Reshaping a minibinder against a glyoxalase-family protein

The target is a glyoxalase/fosfomycin resistance/dioxygenase domain-containing protein from Xanthomonadaceae: MHITPYLYFEGTCCAAFAHYQRVLGGELMLTTYAQMPPHAGSQVAIDAAAADLVMHVTLAGSDGPRLMGSDMPPGQRLQGAKPVSVGLGFDDTLEAERAYAALAEGGQVQMPFGETFWAEGFGMCTDRFGIQWLVNGRDRSL

The starting design was a 63-residue minibinder: GKRKLIMPLTLEVKVKSKEAAEKIADYISERVIEMSGGEITSSDVYVLKEGKNYIIKIFLFEN

Folding the sequences together gives this model.
């Protein structure tokens, strides 16, 4: 079982992760929205003031990822959403199912835990305390 | 109109191709929109290769 926090920012992600790297050590792998080509159907406009917004960053240690994060896309704000989500990965799908059920109790289900084409079980919920969880059982071979 | 961001989603997937990661992103987007009962109406998706794995980002919107 492993746990990976995901942190959301509104323009300060690059500065925050530079600081976290100094405090914790590790290597940064960072991609900005400016480095990503626009996708078909995207309504996001990028100007010079938004060029450094972070699409994704990983702070990795010798044992793999420790923290991940990003900025909201240009022109978007967190509106009622929490600035953190937590990914859980299990080798045992029954353990994943039990954890999901406990976390989802009294909360809100975005995707019920169940079989998918990439995992024996996967689900997404917001717990009763407002924290989002993404729960993955054993991966399937793709 | 201008779409309102409801929920950012990010997950790392252990798949061997960008196409597989894109199929996962589409599946999640479709299921979350369906389960929302009309609250969530559209999504934007980004797929990034990072090492041997892929990062999927999904932004879910209402009108």
């Amino acid at each position: 079982m492993h746990i990976t926090p995901y942190l959301y920012f509104e323009g300060t992600c690059c500065a925050a992760f530079a600081h976290y790297q100094r405090v914790l050590g590790g290597e940064l792998m960072l991609t900005t929205y400016a480095q990503m080509p626009p996708h078909a159907g995207s309504q996001v406009a990028i100007d010079a003031a938004a060029a450094d917004l972070v699409m994704h960053v990983t702070l990795a240690g010798s044992d793999g990822p420790r923290l991940m994060g990003s900025d909201m896309p240009p022109g978007q704000r967190l509106q009622g959403a929490k600035p953190v989500s937590v990914g859980l990965g299990f080798d045992d799908t029954l353990e994943a199912e039990r954890a999901y059920a406990a976390l989802a109790e009294g909360g809100q289900v975005q995707m019920p835990f169940g079989e998918t084409f990439w995992a024996e079980g996967f689900g997404m919920c917001t717990d009763r305390f407002g924290i989002q969880w993404l729960v993955n059982g054993r991966d399937r071979s793709l | 109109g201008k779409r309102k961001l409801i929920m950012p989603l990010t997950l790392e997937v252990k798949v061997k191709s960008k196409e597989a990661a894109e199929k996962i992103a589409d599946y999640i987007s479709e299921r979350v929109i369906e389960m929302s009962g009309g609250e969530i109406t559209s999504s934007d998706v980004y797929v990034l290769k990072e090492g041997k794995n892929y990062i999927i980002k999904i932004f879910l919107f209402e009108n």

The site spanned target strands bearing Tyr6, Tyr8, Met55, His56, Phe122 and Met124, with neighbouring loops carrying Met72, Pro73, Phe117 and Trp118. The binder met it with three strands and a helix. Every structure and binding effect described here was computed, not measured.

The first trial combined K23R and K57H, and the binder was predicted to outperform the starting design. In the helix, Arg23 leaned on target Phe117 as lysine had. In the third strand, His57 gave up lysine's hydrogen bonds to target Tyr6 and Ser70 and instead packed against Met55 and His56, hydrogen bonding to His56 and the Met55 backbone. A compact polar ring may suit that spot, though neither change was tested alone. Both were kept, making this the running best.

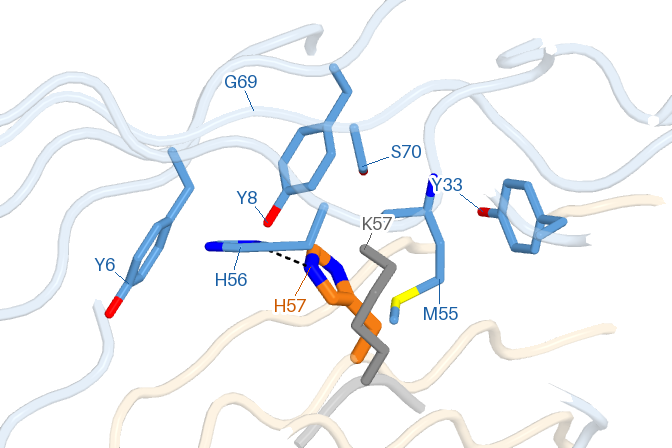
K57H, with the old side chain gray, the new one orange and target residues, including Tyr6, Met55, His56 and Ser70, blue. Each close-up shows one of several predicted models, with close polar atoms joined by dashes; the text counts only contacts that most of the models share.

With L5W and I28R, the binder was predicted to bind far less readily. Leu5, in the first strand, had rested on target Met72 and Leu78, and helix residue Ile28 on Met111, Trp118 and Phe122. The variant could not be placed reliably on the target. Charge in a greasy patch is a plausible cause, but so is the bulk of tryptophan.

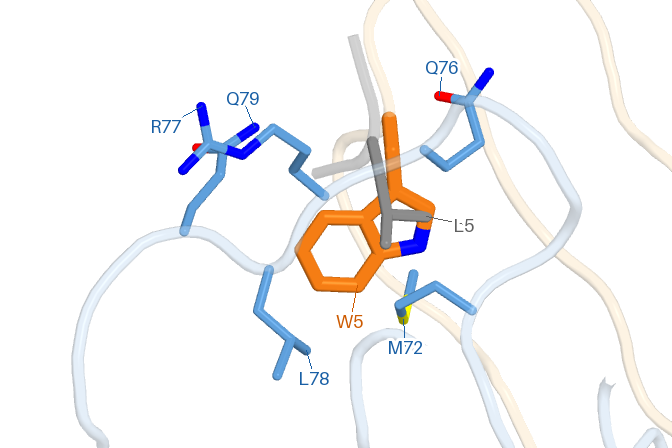
L5W beside target Met72, Gln76 and Leu78.

The K14P variant performed on par with the running best in the prediction. In this binder loop, lysine had only grazed target Asp139, while proline settled against it. The closer contact brought no evident benefit, and the change was set aside.

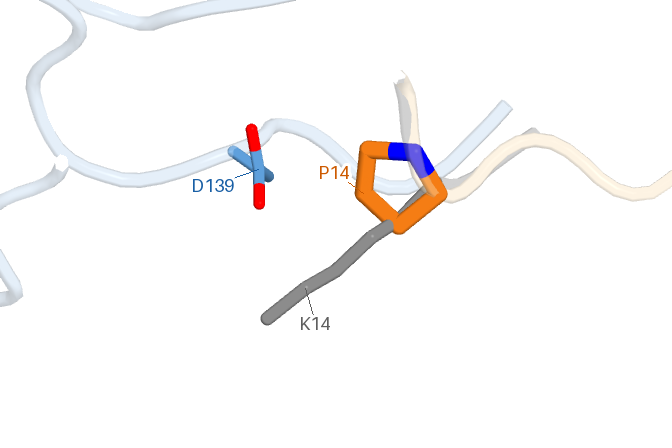
K14P beside target Asp139.

Given T10A, D44Y and V47I, predicted binding dropped. In the first strand, Ala10 still touched target Tyr6 but lost Thr10's hydrogen bonds to Tyr8. In the second, Tyr44 kept contact with target Ser42 but lacked aspartate's hydrogen bond to the Gln43 backbone, and Ile47 found no lasting partner. Several links to target His39 also vanished. Lost hydrogen bonds may explain the drop, though no single change can be blamed.

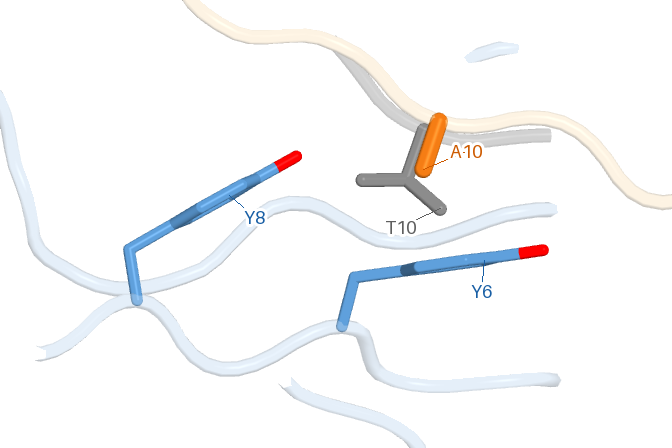
T10A beside target Tyr6 and Tyr8.

When L11W was introduced, the computed verdict was impaired binding. Leu11, in the first strand, had touched target Phe122, and tryptophan reached Gly87, Leu134 and Asn136 as well. Meanwhile, binder His57 lost its hold on target His56. The large ring may have shifted the binder's seating, so touching more of the target did not help.

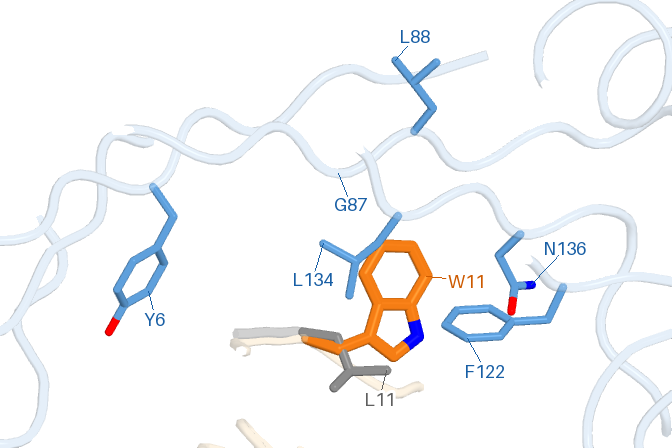
L11W among target Gly87, Phe122, Leu134 and Asn136.

With K16E and L48Y, engagement was expected to remain steady. Loop residue 16 went from brushing target Leu142 to having no stable contact. In the second strand, Tyr48 kept leucine's packing against target Thr31, Met55 and His56, lost Met36 and added a hydrogen bond to Thr31. The surface seemed to accept either side chain, and the pair was not kept.

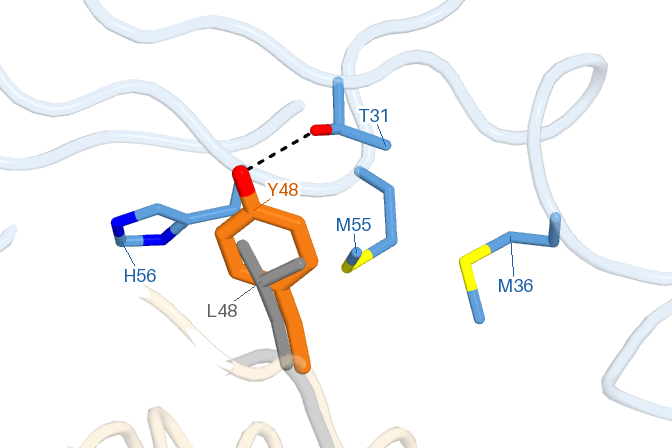
L48Y beside target Thr31, Met36, Met55 and His56.

With L9V in place, the binder was predicted to outperform the running best. Both side chains lay against target Met124, and binder Thr10 actually lost a backbone hydrogen bond to target Tyr8, so the contacts do not explain the gain. Valine's general preference for strands may have helped. The change was carried forward.

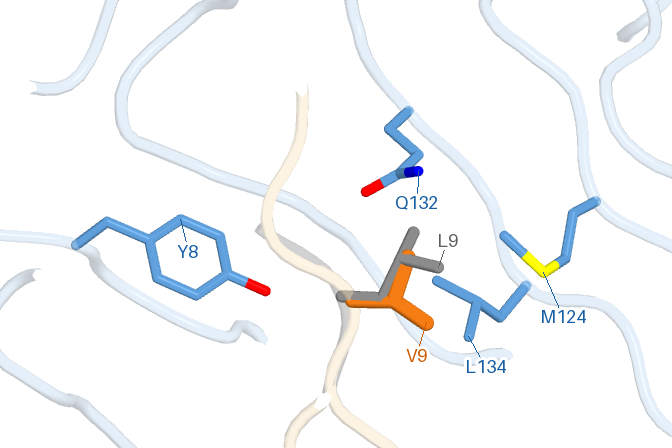
L9V near target Tyr8, Met124, Gln132 and Leu134.

Carrying K4E, S43A and V45I, the binder was predicted to bind as before. Glu4 only skimmed target Gln79, where lysine had packed. In the second strand, position 43 had no regular partner either way, and Ile45 lost valine's faint touch on target His39. These contacts looked peripheral, and the running best stood.

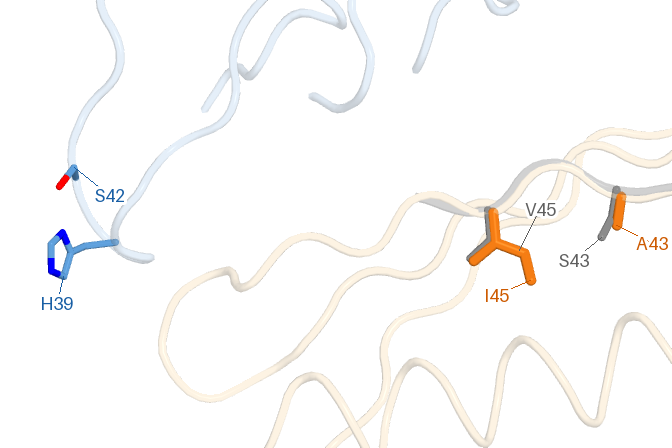
V45I and S43A near target His39 and Ser42.

Against the target, the modelled Y27D variant performed on par with the running best. Tyr27, in the helix, had covered target Met111, Phe117 and Trp118, whereas aspartate touched only Phe117. That large aromatic contact was apparently dispensable, or offset by small gains elsewhere, such as binder Thr10's restored backbone hydrogen bond. Tyrosine stayed.

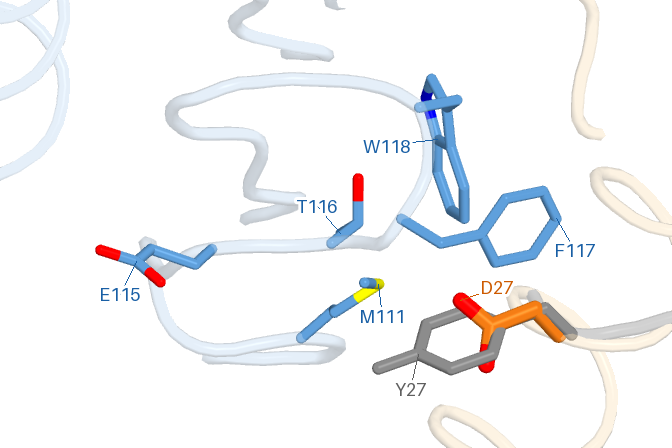
Y27D beside target Met111, Phe117 and Trp118.

Given R3G, E12G and Y27K, predicted binding fell sharply. Loop residue 3 hardly reached target Gln76 before or after, and first-strand residue 12 went from brushing Tyr6, Pro65 and Met68 to brushing Tyr6 alone. Lys27 kept target Phe117 and Trp118 but lost Met111. Such modest losses do not account for the fall. Glycine may have loosened the strand, or lysine may have been unwelcome.

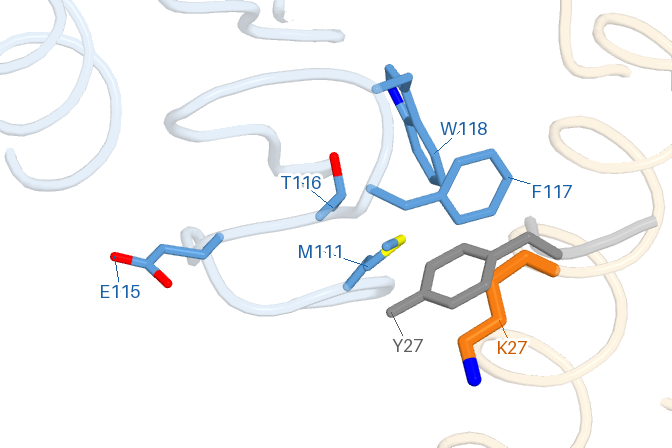
Y27K beside target Met111, Phe117 and Trp118.

When V45I was introduced alone, the predicted verdict was no change in binding. Valine had scarcely met target His39. This time isoleucine packed against it, with backbone hydrogen bonds to His39 and Ser42. These contacts had been absent in the earlier V45I variant, which suggests a mobile target loop offering little dependable grip. The change was not kept.

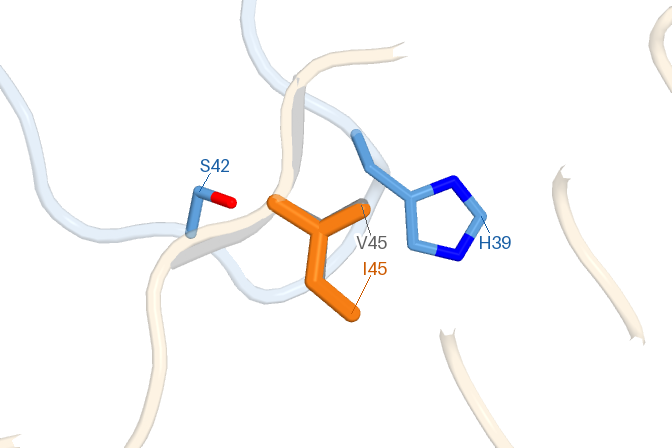
V45I beside target His39 and Ser42.

The K2F and E12R variant's engagement was also expected to hold steady. Near the binder's start, Phe2 lost lysine's passing contact with target Gly75. Arg12 lay against target Pro65 and Met68, which glutamate had only brushed. Reversing the charge there seemed to matter little, and neither change was retained.

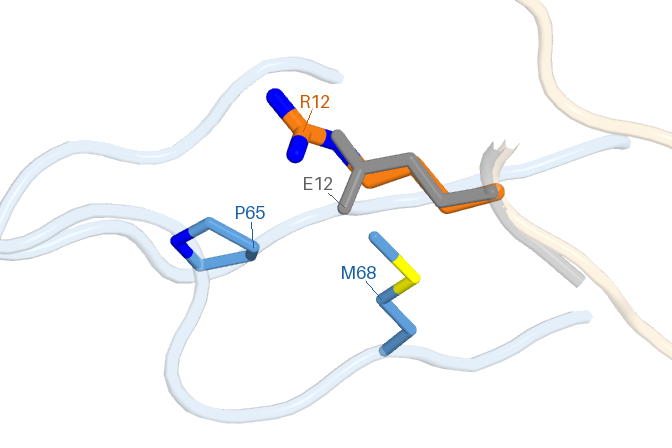
E12R beside target Pro65 and Met68.

With E12D, Y27S and E50R in place, the binder matched the running best in the prediction. Asp12 rested on target Met68, and Ser27 kept only Trp118 of tyrosine's partners. In the second strand, Arg50 still touched target Met29 and Thr58 but lost glutamate's hydrogen bond to Thr58. These positions appeared tolerant, although opposing effects could have cancelled. The running best stood.

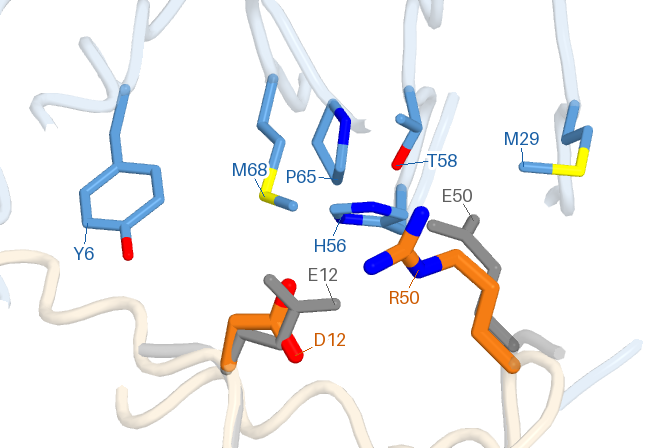
E50R and E12D near target Met29, Thr58, Pro65 and Met68.

Carrying K14P and F61Y, the binder was predicted to bind more readily. Pro14 again met target Asp139, and Tyr61, in the third strand, lay on target Gln76 as phenylalanine had. Elsewhere, binder Ile28 and Val32 gained contact with target Met111, and Leu11 with Leu134. Since K14P alone had been neutral on an earlier design, the evidence leans toward tyrosine, whose hydroxyl may suit a polar neighbour, or toward the combination. Both were kept.

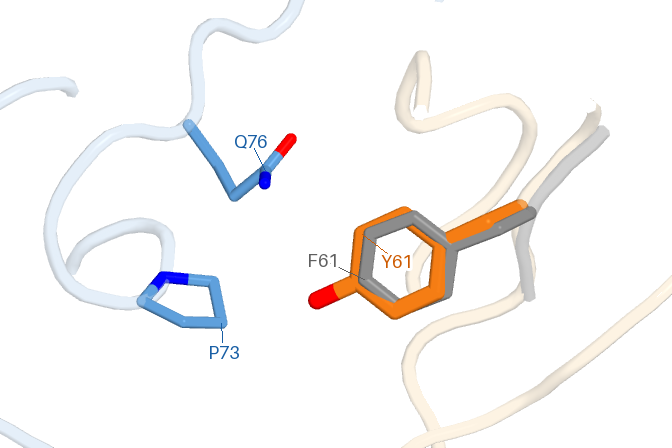
F61Y beside target Pro73 and Gln76.

The variant with M35N, V47I and F59W performed better than the running best in the prediction. In the helix, Asn35 traded methionine's packing on target Pro112 for a hydrogen bond to the Gln110 backbone. Ile47 stayed marginal, near target Met36. In the third strand, Trp59 kept phenylalanine's contacts with target Met72 and Pro73 and exchanged Tyr33 for Tyr8 and Ser70. Binder Leu5 also formed a backbone hydrogen bond with target Gln79. The broader ring and the new polar links are plausible contributors, but none was isolated. All three changes were carried forward.

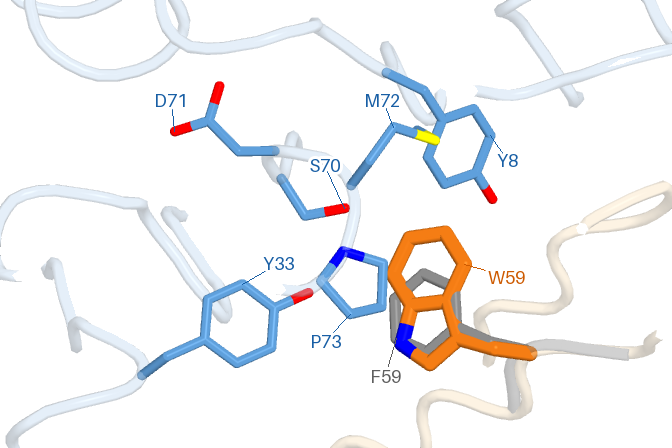
F59W among target Tyr8, Tyr33, Ser70, Met72 and Pro73.

Given Y46G, predicted binding stayed level. Tyr46, in the second strand, had lain across target Tyr33, Met36 and Met55, while glycine only grazed the methionines. Binder Leu5, Met7 and Pro8 rearranged their contacts, perhaps compensating. The ring evidently was not essential, but the change was not adopted.

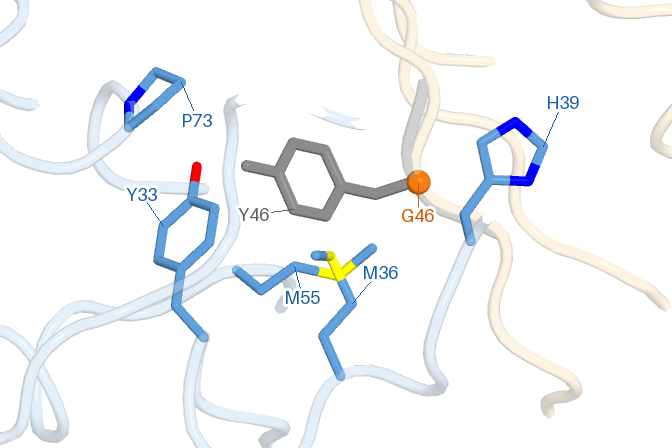
Y46G near target Tyr33, Met36 and Met55.

When Y27D was introduced on this newer running best, the computed verdict was again no change. Aspartate lost target Met111, stayed against Phe117 and replaced tyrosine's packing on Trp118 with a hydrogen bond. The polar link may have made up for the lost surface. Tyrosine was retained.

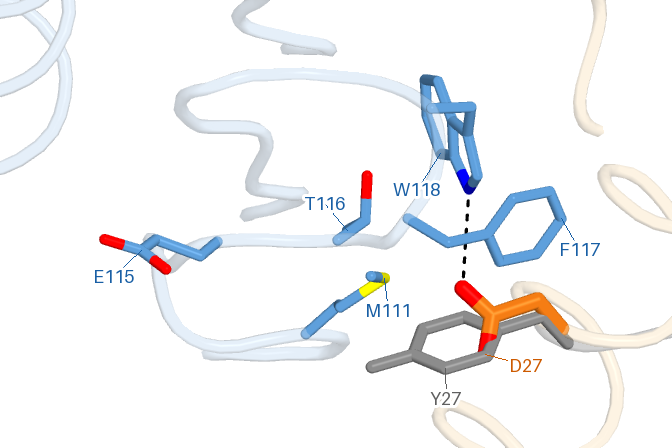
Y27D near target Met111, Phe117 and Trp118.

With P8F, Y46V and E50R, engagement was expected to fade greatly. In the first strand, Phe8 added target Met72 and Ala81 to proline's partners, Tyr8 and Leu78, but binder Leu5 lost Met72, Arg77 and Leu78. Val46 lost target Tyr33, and Arg50 gave up glutamate's hydrogen bond to Thr58 and salt bridge to Arg66. Because Y46G and an earlier E50R variant had been tolerated, suspicion falls on Phe8 crowding out Leu5, though the combination could be responsible.

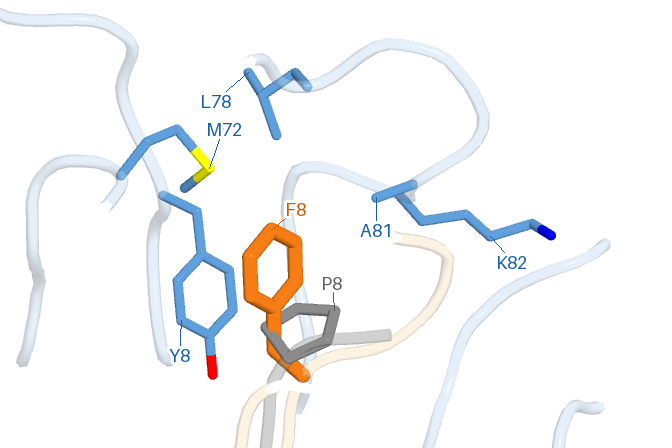
P8F among target Tyr8, Met72, Leu78 and Ala81.

The best design overall carried L9V, K14P, K23R, M35N, V47I, K57H, F59W and F61Y. It was predicted to bind far better than the start, with a confidently modelled interface: GKRKLIMPVTLEVPVKSKEAAERIADYISERVIENSGGEITSSDVYILKEGKNYIIHIWLYEN

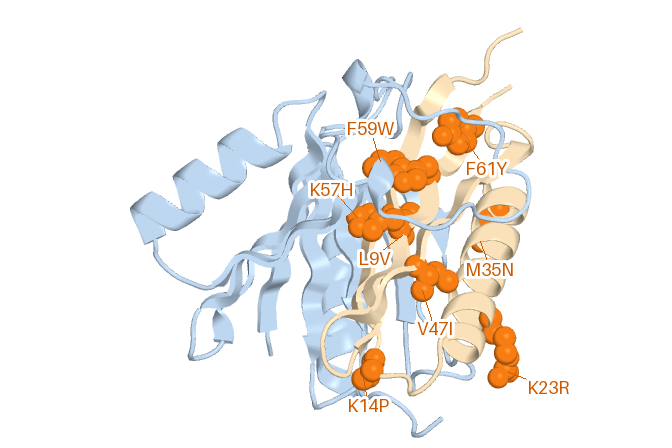
The whole final complex, with the target pale blue, the binder pale orange and side chains that differ from the start as orange spheres.

For this target, the predictions favor a first binder strand with modestly sized side chains: leucine at 5 and proline at 8 near target Leu78, valine at 9 against Met124, threonine at 10 hydrogen bonding to Tyr8, and leucine at 11 against Phe122. In the helix, they favor a hydrophobic residue at 28 facing target Met111, Trp118 and Phe122, with asparagine at 35 reaching the Gln110 backbone. In the third strand, they favor histidine at 57 beside target Met55 and His56, tryptophan at 59 over Tyr8, Met72 and Pro73, and tyrosine at 61 by Gln76. Only the preferences at 9 and 11 rest on single changes, and the rest are inferred from combinations.

Binder positions 27, 45 and 46 tolerated the single changes tried, and extra contact alone was a poor guide to predicted binding. The predictions argue against tryptophan at 11 and, less certainly, against large rings at 5 or 8, charge at 28, glycine at 12 and removing the hydroxyl at 10.